Scientist: The target is an Rrf2 family transcriptional regulator from Glycomyces.

Target sequence: MQVSARGEYAVRIALTLAAEHPRTISASTLASAQGLPRKFAEVILGDLRRAHLVASARGVEGGYRLARGPERISVGEVLRAVDGPLAEVRGRRPEETSYEGAAVNLPRLWVAARAAVRSVLDEVSLEQAASGEFPVRVAELTDEEGAWAPR

Starting minibinder sequence: SKLTADDMREILEFMKKEGLDEDDMKDLVLEYGKQNGYLSDDVDKDEFDDDVIDKAFPDDPELRKEFKEYRKEQRKKNGQ

Structure prediction before any mutation:
Amino acid sequence: MQVSARGEYAVRIALTLAAEHPRTISASTLASAQGLPRKFAEVILGDLRRAHLVASARGVEGGYRLARGPERISVGEVLRAVDGPLAEVRGRRPEETSYEGAAVNLPRLWVAARAAVRSVLDEVSLEQAASGEFPVRVAELTDEEGAWAPR
Amino acid sequence: SKLTADDMREILEFMKKEGLDEDDMKDLVLEYGKQNGYLSDDVDKDEFDDDVIDKAFPDDPELRKEFKEYRKEQRKKNGQ
């Protein structure tokens, strides 16, 4: 799995909103905080709004806030809002792959790999990611021998 | 508010500075083209080529040229 630049910035924007929740923040302020062009930030905010993760406000204090509490939005939801389904295989969902011969069991392997990704990304809320108080599962994974070693 | 051609110039400059890849470029060109009615909502990244860039920027030959050059440079870097 590879997180796109839009995905990375989407999570950073969502964490900024989580830290200030329930206060609204303008697109200009969010863009400045991330070093983005304002319109690039607005593209990302549009994706998040269409996925019902942020709400916009009009008027004098126009801006954005999370659509619900940061404890009720996962990092996985934010990434899907921008990049689509997690852990796709050449643009296909794992359960939609099909193979012949020796490779016939690969779809089951791909489904298991996606489940592992979801077990982290869908189980970490924006609140947890912003505070650094991750679920114990994340600590266990990062404490495993070789977890930080490049490959 | 819709992305404008001037917005896309600013975004392209940012992409060059940060070294964003071809997939990020495709997402932005598709968003611009769809918002402005130059591209069908059915066009996706798997169908992306230089013809998509031409259609997305019908009134701006310089942007067409610059996005094609960026795509070429990013494909070259990713091929190494």
């Amino acid at each position: 799995m590879q997180v796109s630049a839009r995905g990375e910035y989407a999570v950073r924007i969502a964490l900024t909103l989580a830290a200030e929740h329930p206060r609204t923040i303008s697109a200009s302020t969010l863009a400045s905080a991330q070093g983005l062009p304002r319109k690039f930030a607005e593209v990302i905010l549009g994706d998040l709004r269409r996925a019902h993760l942020v709400a916009s406000a009009r008027g004098v204090e126009g801006g954005y806030r999370l659509a619900r509490g940061p404890e009720r939005i996962s990092v996985g939801e934010v990434l899907r809002a921008v990049d689509g389904p997690l852990a796709e295989v050449r643009g296909r969902r794992p359960e939609e792959t099909s193979y012949e011969g020796a490779a016939v069991n690969l779809p089951r392997l791909w489904v298991a790999a996606r489940a592992a990704v979801r077990s982290v990304l869908d189980e970490v809320s924006l609140e947890q990611a912003a505070s650094g108080e991750f679920p114990v599962r994340v600590a266990e994974l990062t404490d495993e021998e070789g977890a930080w070693a490049p490959r | 508010s819709k992305l404008t051609a001037d917005d896309m110039r600013e975004i392209l400059e940012f992409m060059k500075k940060e070294g964003l890849d071809e997939d990020d470029m495709k997402d932005l060109v598709l968003e611009y083209g769809k918002q402005n009615g130059y591209l069908s909502d059915d066009v996706d990244k798997d169908e992306f080529d230089d013809d998509v860039i031409d259609k997305a920027f019908p009134d701006d030959p310089e942007l067409r040229k610059e996005f094609k050059e960026y795509r070429k440079e990013q494909r070259k870097k990713n091929g190494q």

Colleague: All structures and binding outcomes here are computed predictions, not experimental measurements.

Scientist: The first mutant is L3F. Binder Leu3 sits in a loop, against target Lys39 and Val43. What happens?

Colleague: Predicted binding is stronger, and this becomes the baseline. Phe3 touches the same residues, and its larger ring probably covers the valine and the lysine's hydrocarbon stem better. Elsewhere, binder Asp24 gains a salt bridge to target Arg6.

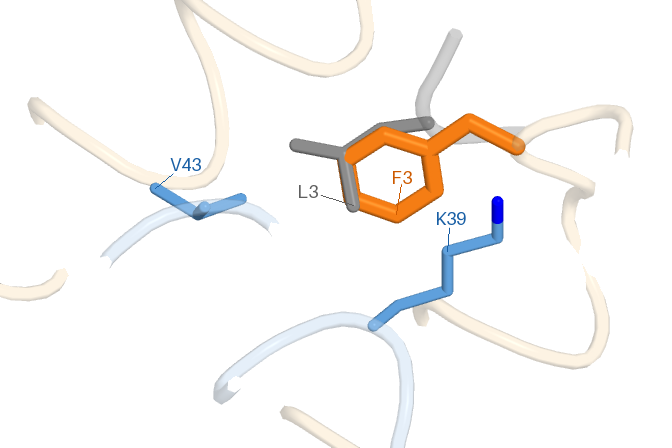
L3F beside target Lys39 and Val43, with the old side chain gray, the new one orange and target residues blue. Each close-up shows one of several predicted models, with close polar atoms joined by dashes; the text goes by what most predictions agree on, which may be fewer bonds.

Scientist: What about F14M? In the binder's first helix, Phe14 lies against target Tyr9, Leu36, Pro37 and Phe40.

Colleague: That mutant is expected to be a far weaker binder, and it cannot be placed reliably on the target. A flexible methionine likely cannot replace a broad ring on this hydrophobic patch.

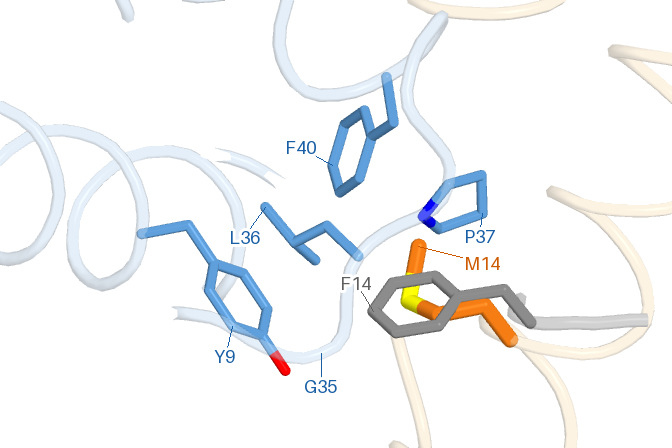
F14M with target Tyr9, Gly35, Leu36, Pro37 and Phe40.

Scientist: And I11V+E31P? Ile11, in the first helix, touches target Pro37, Lys39 and Phe40. Glu31, in the second, touches target Val43 and forms a salt bridge with Arg50.

Colleague: The pair underperforms badly in silico. Val11 reaches only target Pro37, and Pro31 makes no lasting contact. Valine may be too short and proline may distort the helix, but their effects cannot be separated.

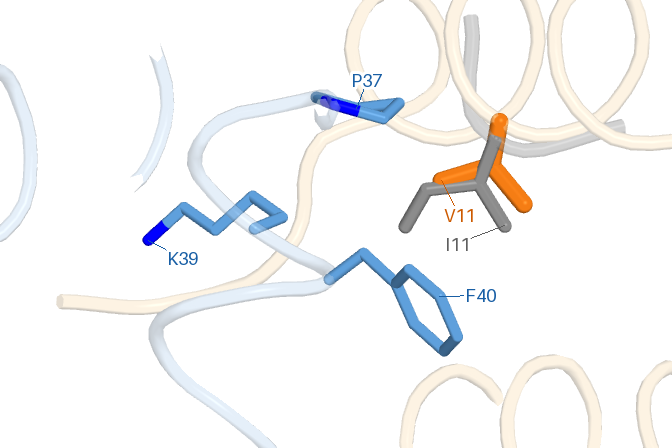
I11V with target Pro37, Lys39 and Phe40.

Scientist: How does F14W fare, replacing the ring that rests on target Tyr9, Leu36, Pro37 and Phe40?

Colleague: Predicted binding is about the same, so Phe14 stays. Tryptophan keeps those partners and adds a hydrogen bond to the backbone of target Gly35, while binder Ile11 and Leu20 lose some packing. Together with the methionine result, this suggests that an aromatic ring is what matters here.

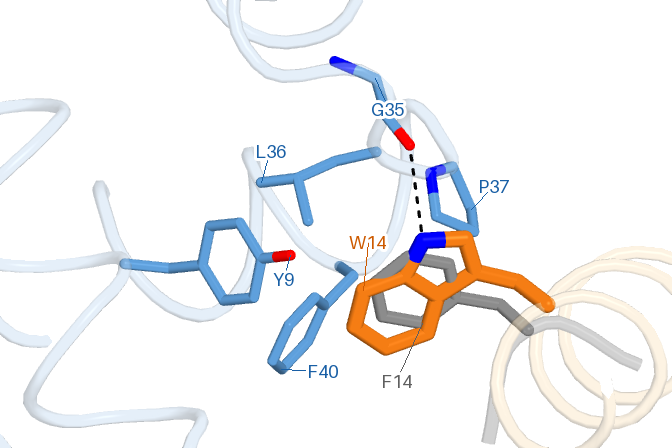
F14W with target Tyr9, Gly35, Leu36, Pro37 and Phe40.

Scientist: Ser1, at the binder's tip, hydrogen-bonds to target Lys39 through both backbone and side chain. What does S1E do?

Colleague: It performs much like the baseline in silico and is not kept. Glu1 retains only the backbone bond and forms no salt bridge with the lysine. The serine's side-chain bond seems dispensable.

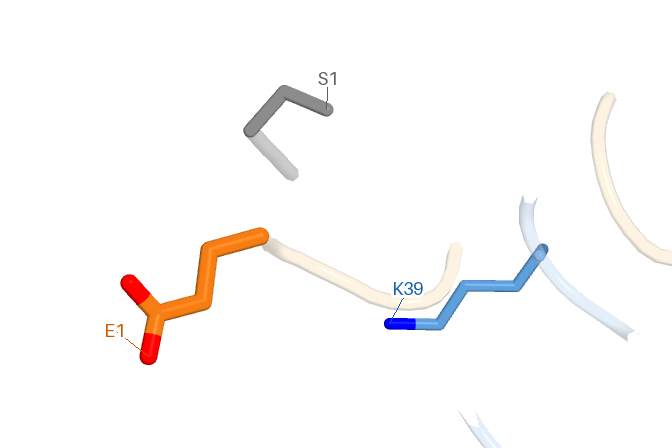
S1E beside target Lys39.

Scientist: Next is D24F, in the second helix, where Asp24 leans on target Arg6 and pairs with its charge.

Colleague: It is expected to bind about equally well, so Asp24 remains. Phe24 touches target Ala5, Arg6, Phe40 and Ile44, but the salt bridge goes. The wider hydrophobic contact may just offset that loss.

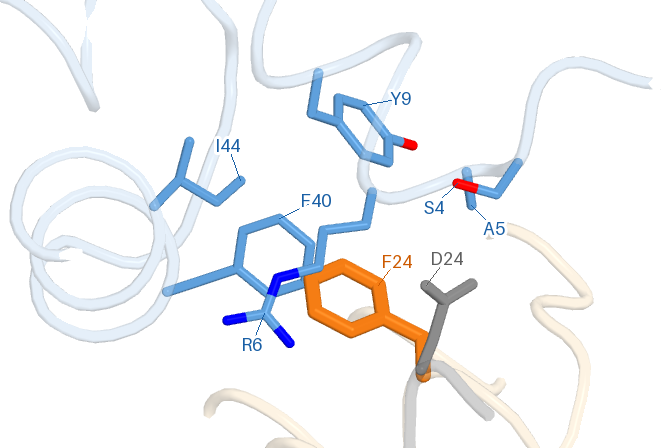
D24F with target Ser4, Ala5, Arg6, Tyr9, Phe40 and Ile44.

Scientist: Back at Ser1 and its hydrogen bonds to target Lys39, what comes of S1M?

Colleague: Predicted binding is weaker. Met1 keeps only the backbone bond, and binder Ile11 and Asp24 lose their packing on target Phe40 and salt bridge to Arg6, respectively. Glutamate gives up the same side-chain bond harmlessly, so the cause may be a greasy residue at a tip that prefers polar ones.

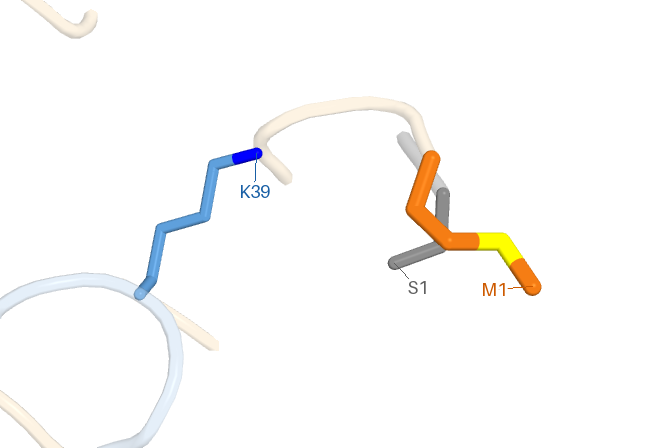
S1M beside target Lys39.

Scientist: Glu18, in the first helix, only grazes target Tyr9. How does E18G compare?

Colleague: It underperforms by a wide margin in silico. Gly18 has no stable contact, binder Ile11 slips off target Lys39 and Phe40, and binder Leu20 leaves target Ala5. Glycine may loosen the helix that positions these residues.

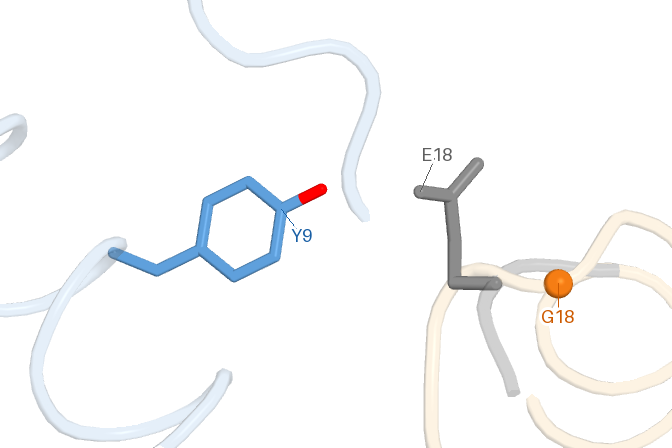
E18G near target Tyr9.

Scientist: V43P changes the binder's own Val43, a loop residue with no regular partner on the target. Any effect?

Colleague: Predicted binding is essentially unchanged, and the baseline stands. Pro43 also stays off the target, and a loop outside the interface can presumably accommodate its rigidity.

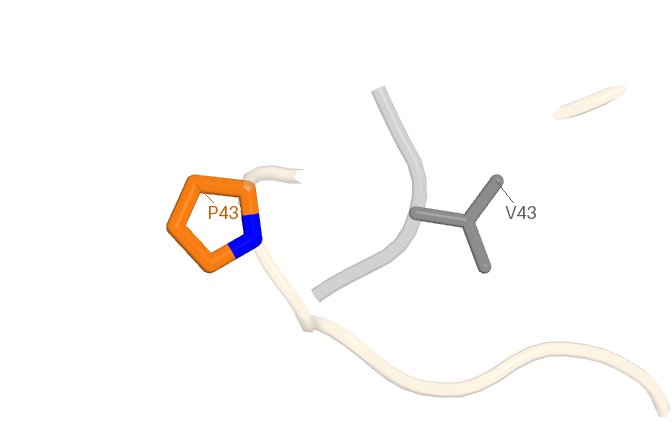
V43P, with the old binder laid onto the new pose and no target residue near enough to draw.

Scientist: Binder Tyr38 is another loop residue without a lasting target contact. What about Y38K?

Colleague: This one is expected to be a much weaker binder. Lys38 does not engage the target either. Binder Asp24 loses its salt bridge to target Arg6, but that also happens harmlessly with F14W, so the contacts do not explain the drop. Perhaps the tyrosine supports the binder's own fold.

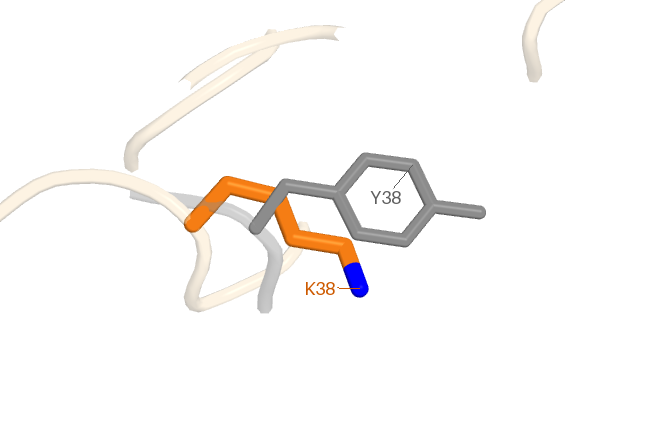
Y38K, with no target residue close enough to show.

Scientist: Consider F3L+E31Q. Phe3 rests on target Lys39 and Val43, while Glu31 meets target Val43 and pairs with Arg50.

Colleague: The combination underperforms in silico. Both positions keep their packing partners, but Gln31 lacks the salt bridge, and binder Ser1 loses its backbone bond to target Lys39. Undoing L3F could account for the result, so glutamine's share is unclear.

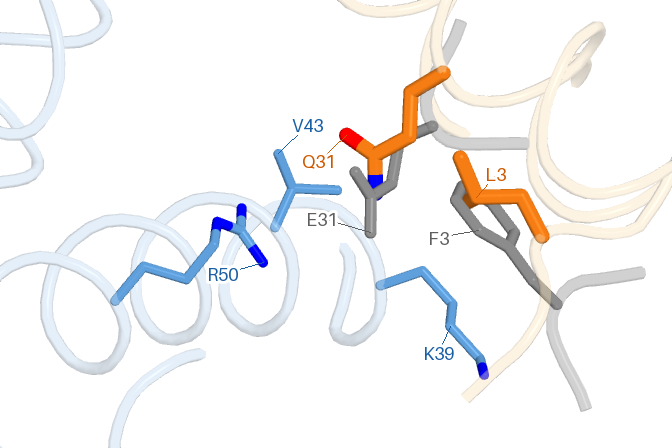
F3L+E31Q with target Lys39, Val43 and Arg50.

Scientist: What of E18K+N78H? Glu18 brushes target Tyr9, and Asn78, in the fourth helix, has no consistent target contact.

Colleague: Predicted binding is far weaker, with no trustworthy pose to inspect. Reversing the charge at position 18 could disturb the binder's helix or sit poorly with a site bearing arginine and lysine. That would fit the sensitivity seen with E18G, though N78H may contribute.

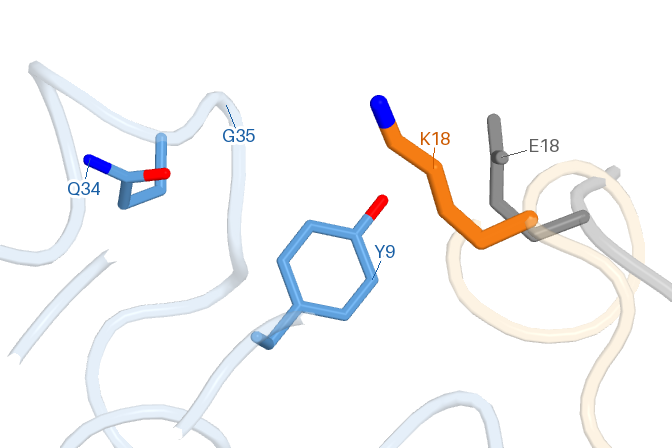
E18K, laid onto the earlier design's pose, with target Tyr9, Gln34 and Gly35.

Scientist: And D21S+Y38L? Both are binder loop positions, and neither old residue holds a contact with the target.

Colleague: This mutant outperforms the baseline in silico, so both substitutions join L3F. Neither new residue engages the target, though binder Asp24 trades its salt bridge with target Arg6 for a hydrogen bond to the backbone of Ala5. The benefit is probably indirect, through the binder's shape. Leucine may suit position 38 where lysine does not, but neither substitution can be credited alone.

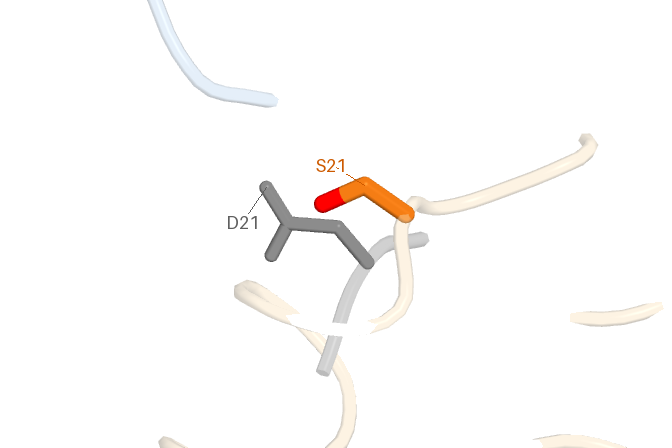
D21S, with no target residue near enough to draw.

Scientist: In this baseline, Glu31 touches only target Val43, without the salt bridge to Arg50. What does E31I give?

Colleague: It is expected to be a stronger binder and is carried forward. Ile31 lies against both target Arg6 and Val43. A hydrophobic side chain likely suits the valine and the arginine's stem better than an unpaired carboxylate does. It is also less polar than glutamine and fits a helix better than proline.

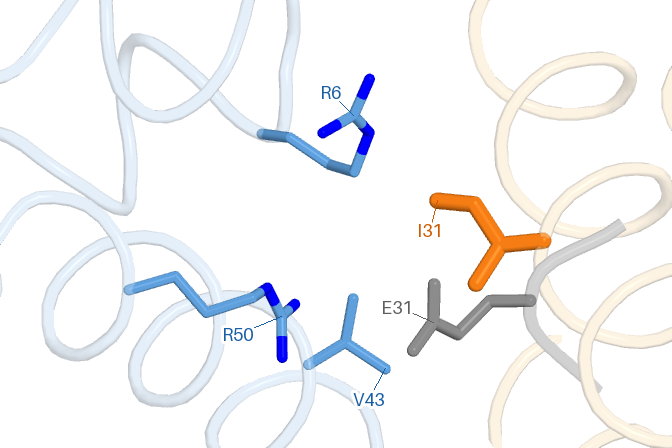
E31I with target Arg6, Val43 and Arg50.

Scientist: Ser1 now hydrogen-bonds to target Lys39 by its backbone and to target Glu42 by its side chain. How does S1N do?

Colleague: It roughly matches the baseline in silico, so serine stays. Asn1 keeps just the backbone bond, which again suggests that this bond and a polar side chain suffice.

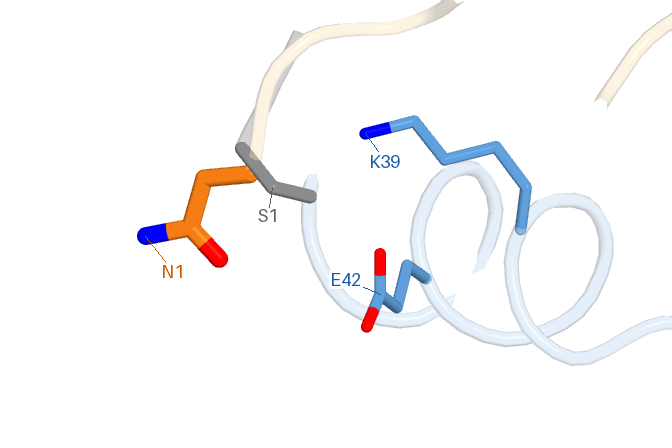
S1N beside target Lys39 and Glu42.

Scientist: Asp27, in the second helix, sits against target Arg6 and forms a salt bridge with it. What happens with D27I?

Colleague: Predicted binding is weaker, and Asp27 is retained. Ile27 still touches the arginine but cannot pair with its charge, and binder Ile31 loses contact with it. Binder Asp24 picks up a salt bridge to that arginine, apparently without making up the difference.

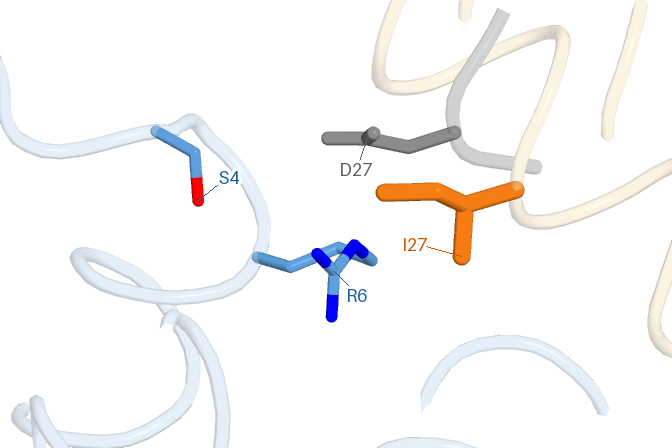
D27I with target Ser4 and Arg6.

Scientist: Which design is best overall?

Colleague: L3F+D21S+E31I+Y38L. It is expected to be a far stronger binder than the starting design, and its interface is predicted with confidence.

Its sequence: SKFTADDMREILEFMKKEGLSEDDMKDLVLIYGKQNGLLSDDVDKDEFDDDVIDKAFPDDPELRKEFKEYRKEQRKKNGQ

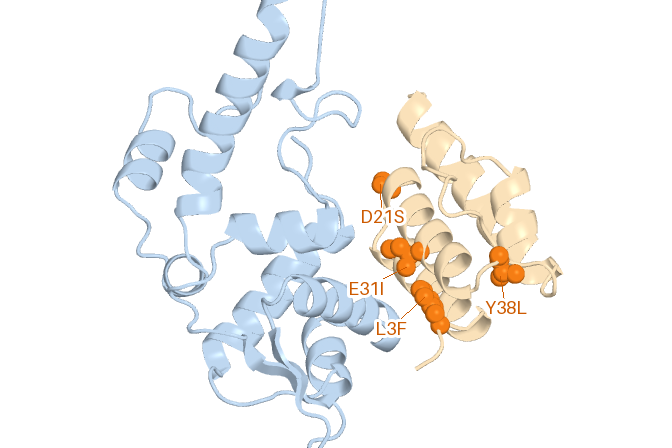
The whole final complex, with the target pale blue, the binder pale orange and side chains that differ from the start as orange spheres.

Scientist: So what does this target want from a binder?

Colleague: The predictions favor hydrophobic cover over target Tyr9, Leu36, Pro37, Phe40 and Val43, extending onto the stems of Lys39 and Arg6. On the binder, that means an aromatic ring at 14, phenylalanine over leucine at 3, and isoleucine at 31, with Ile11, Leu20 and Leu28 completing the packing. They also favor aspartate at 27 to pair with target Arg6, and a polar residue at 1. Position 24 accepts either aspartate or phenylalanine.

They disfavor methionine at 1 or 14, isoleucine at 27, glycine at 18 and lysine at 38. The pairs I11V+E31P and E18K+N78H also fare poorly, with the blame undivided. Positions 18 and 38 show that a residue with little or no target contact can still matter greatly to predicted binding.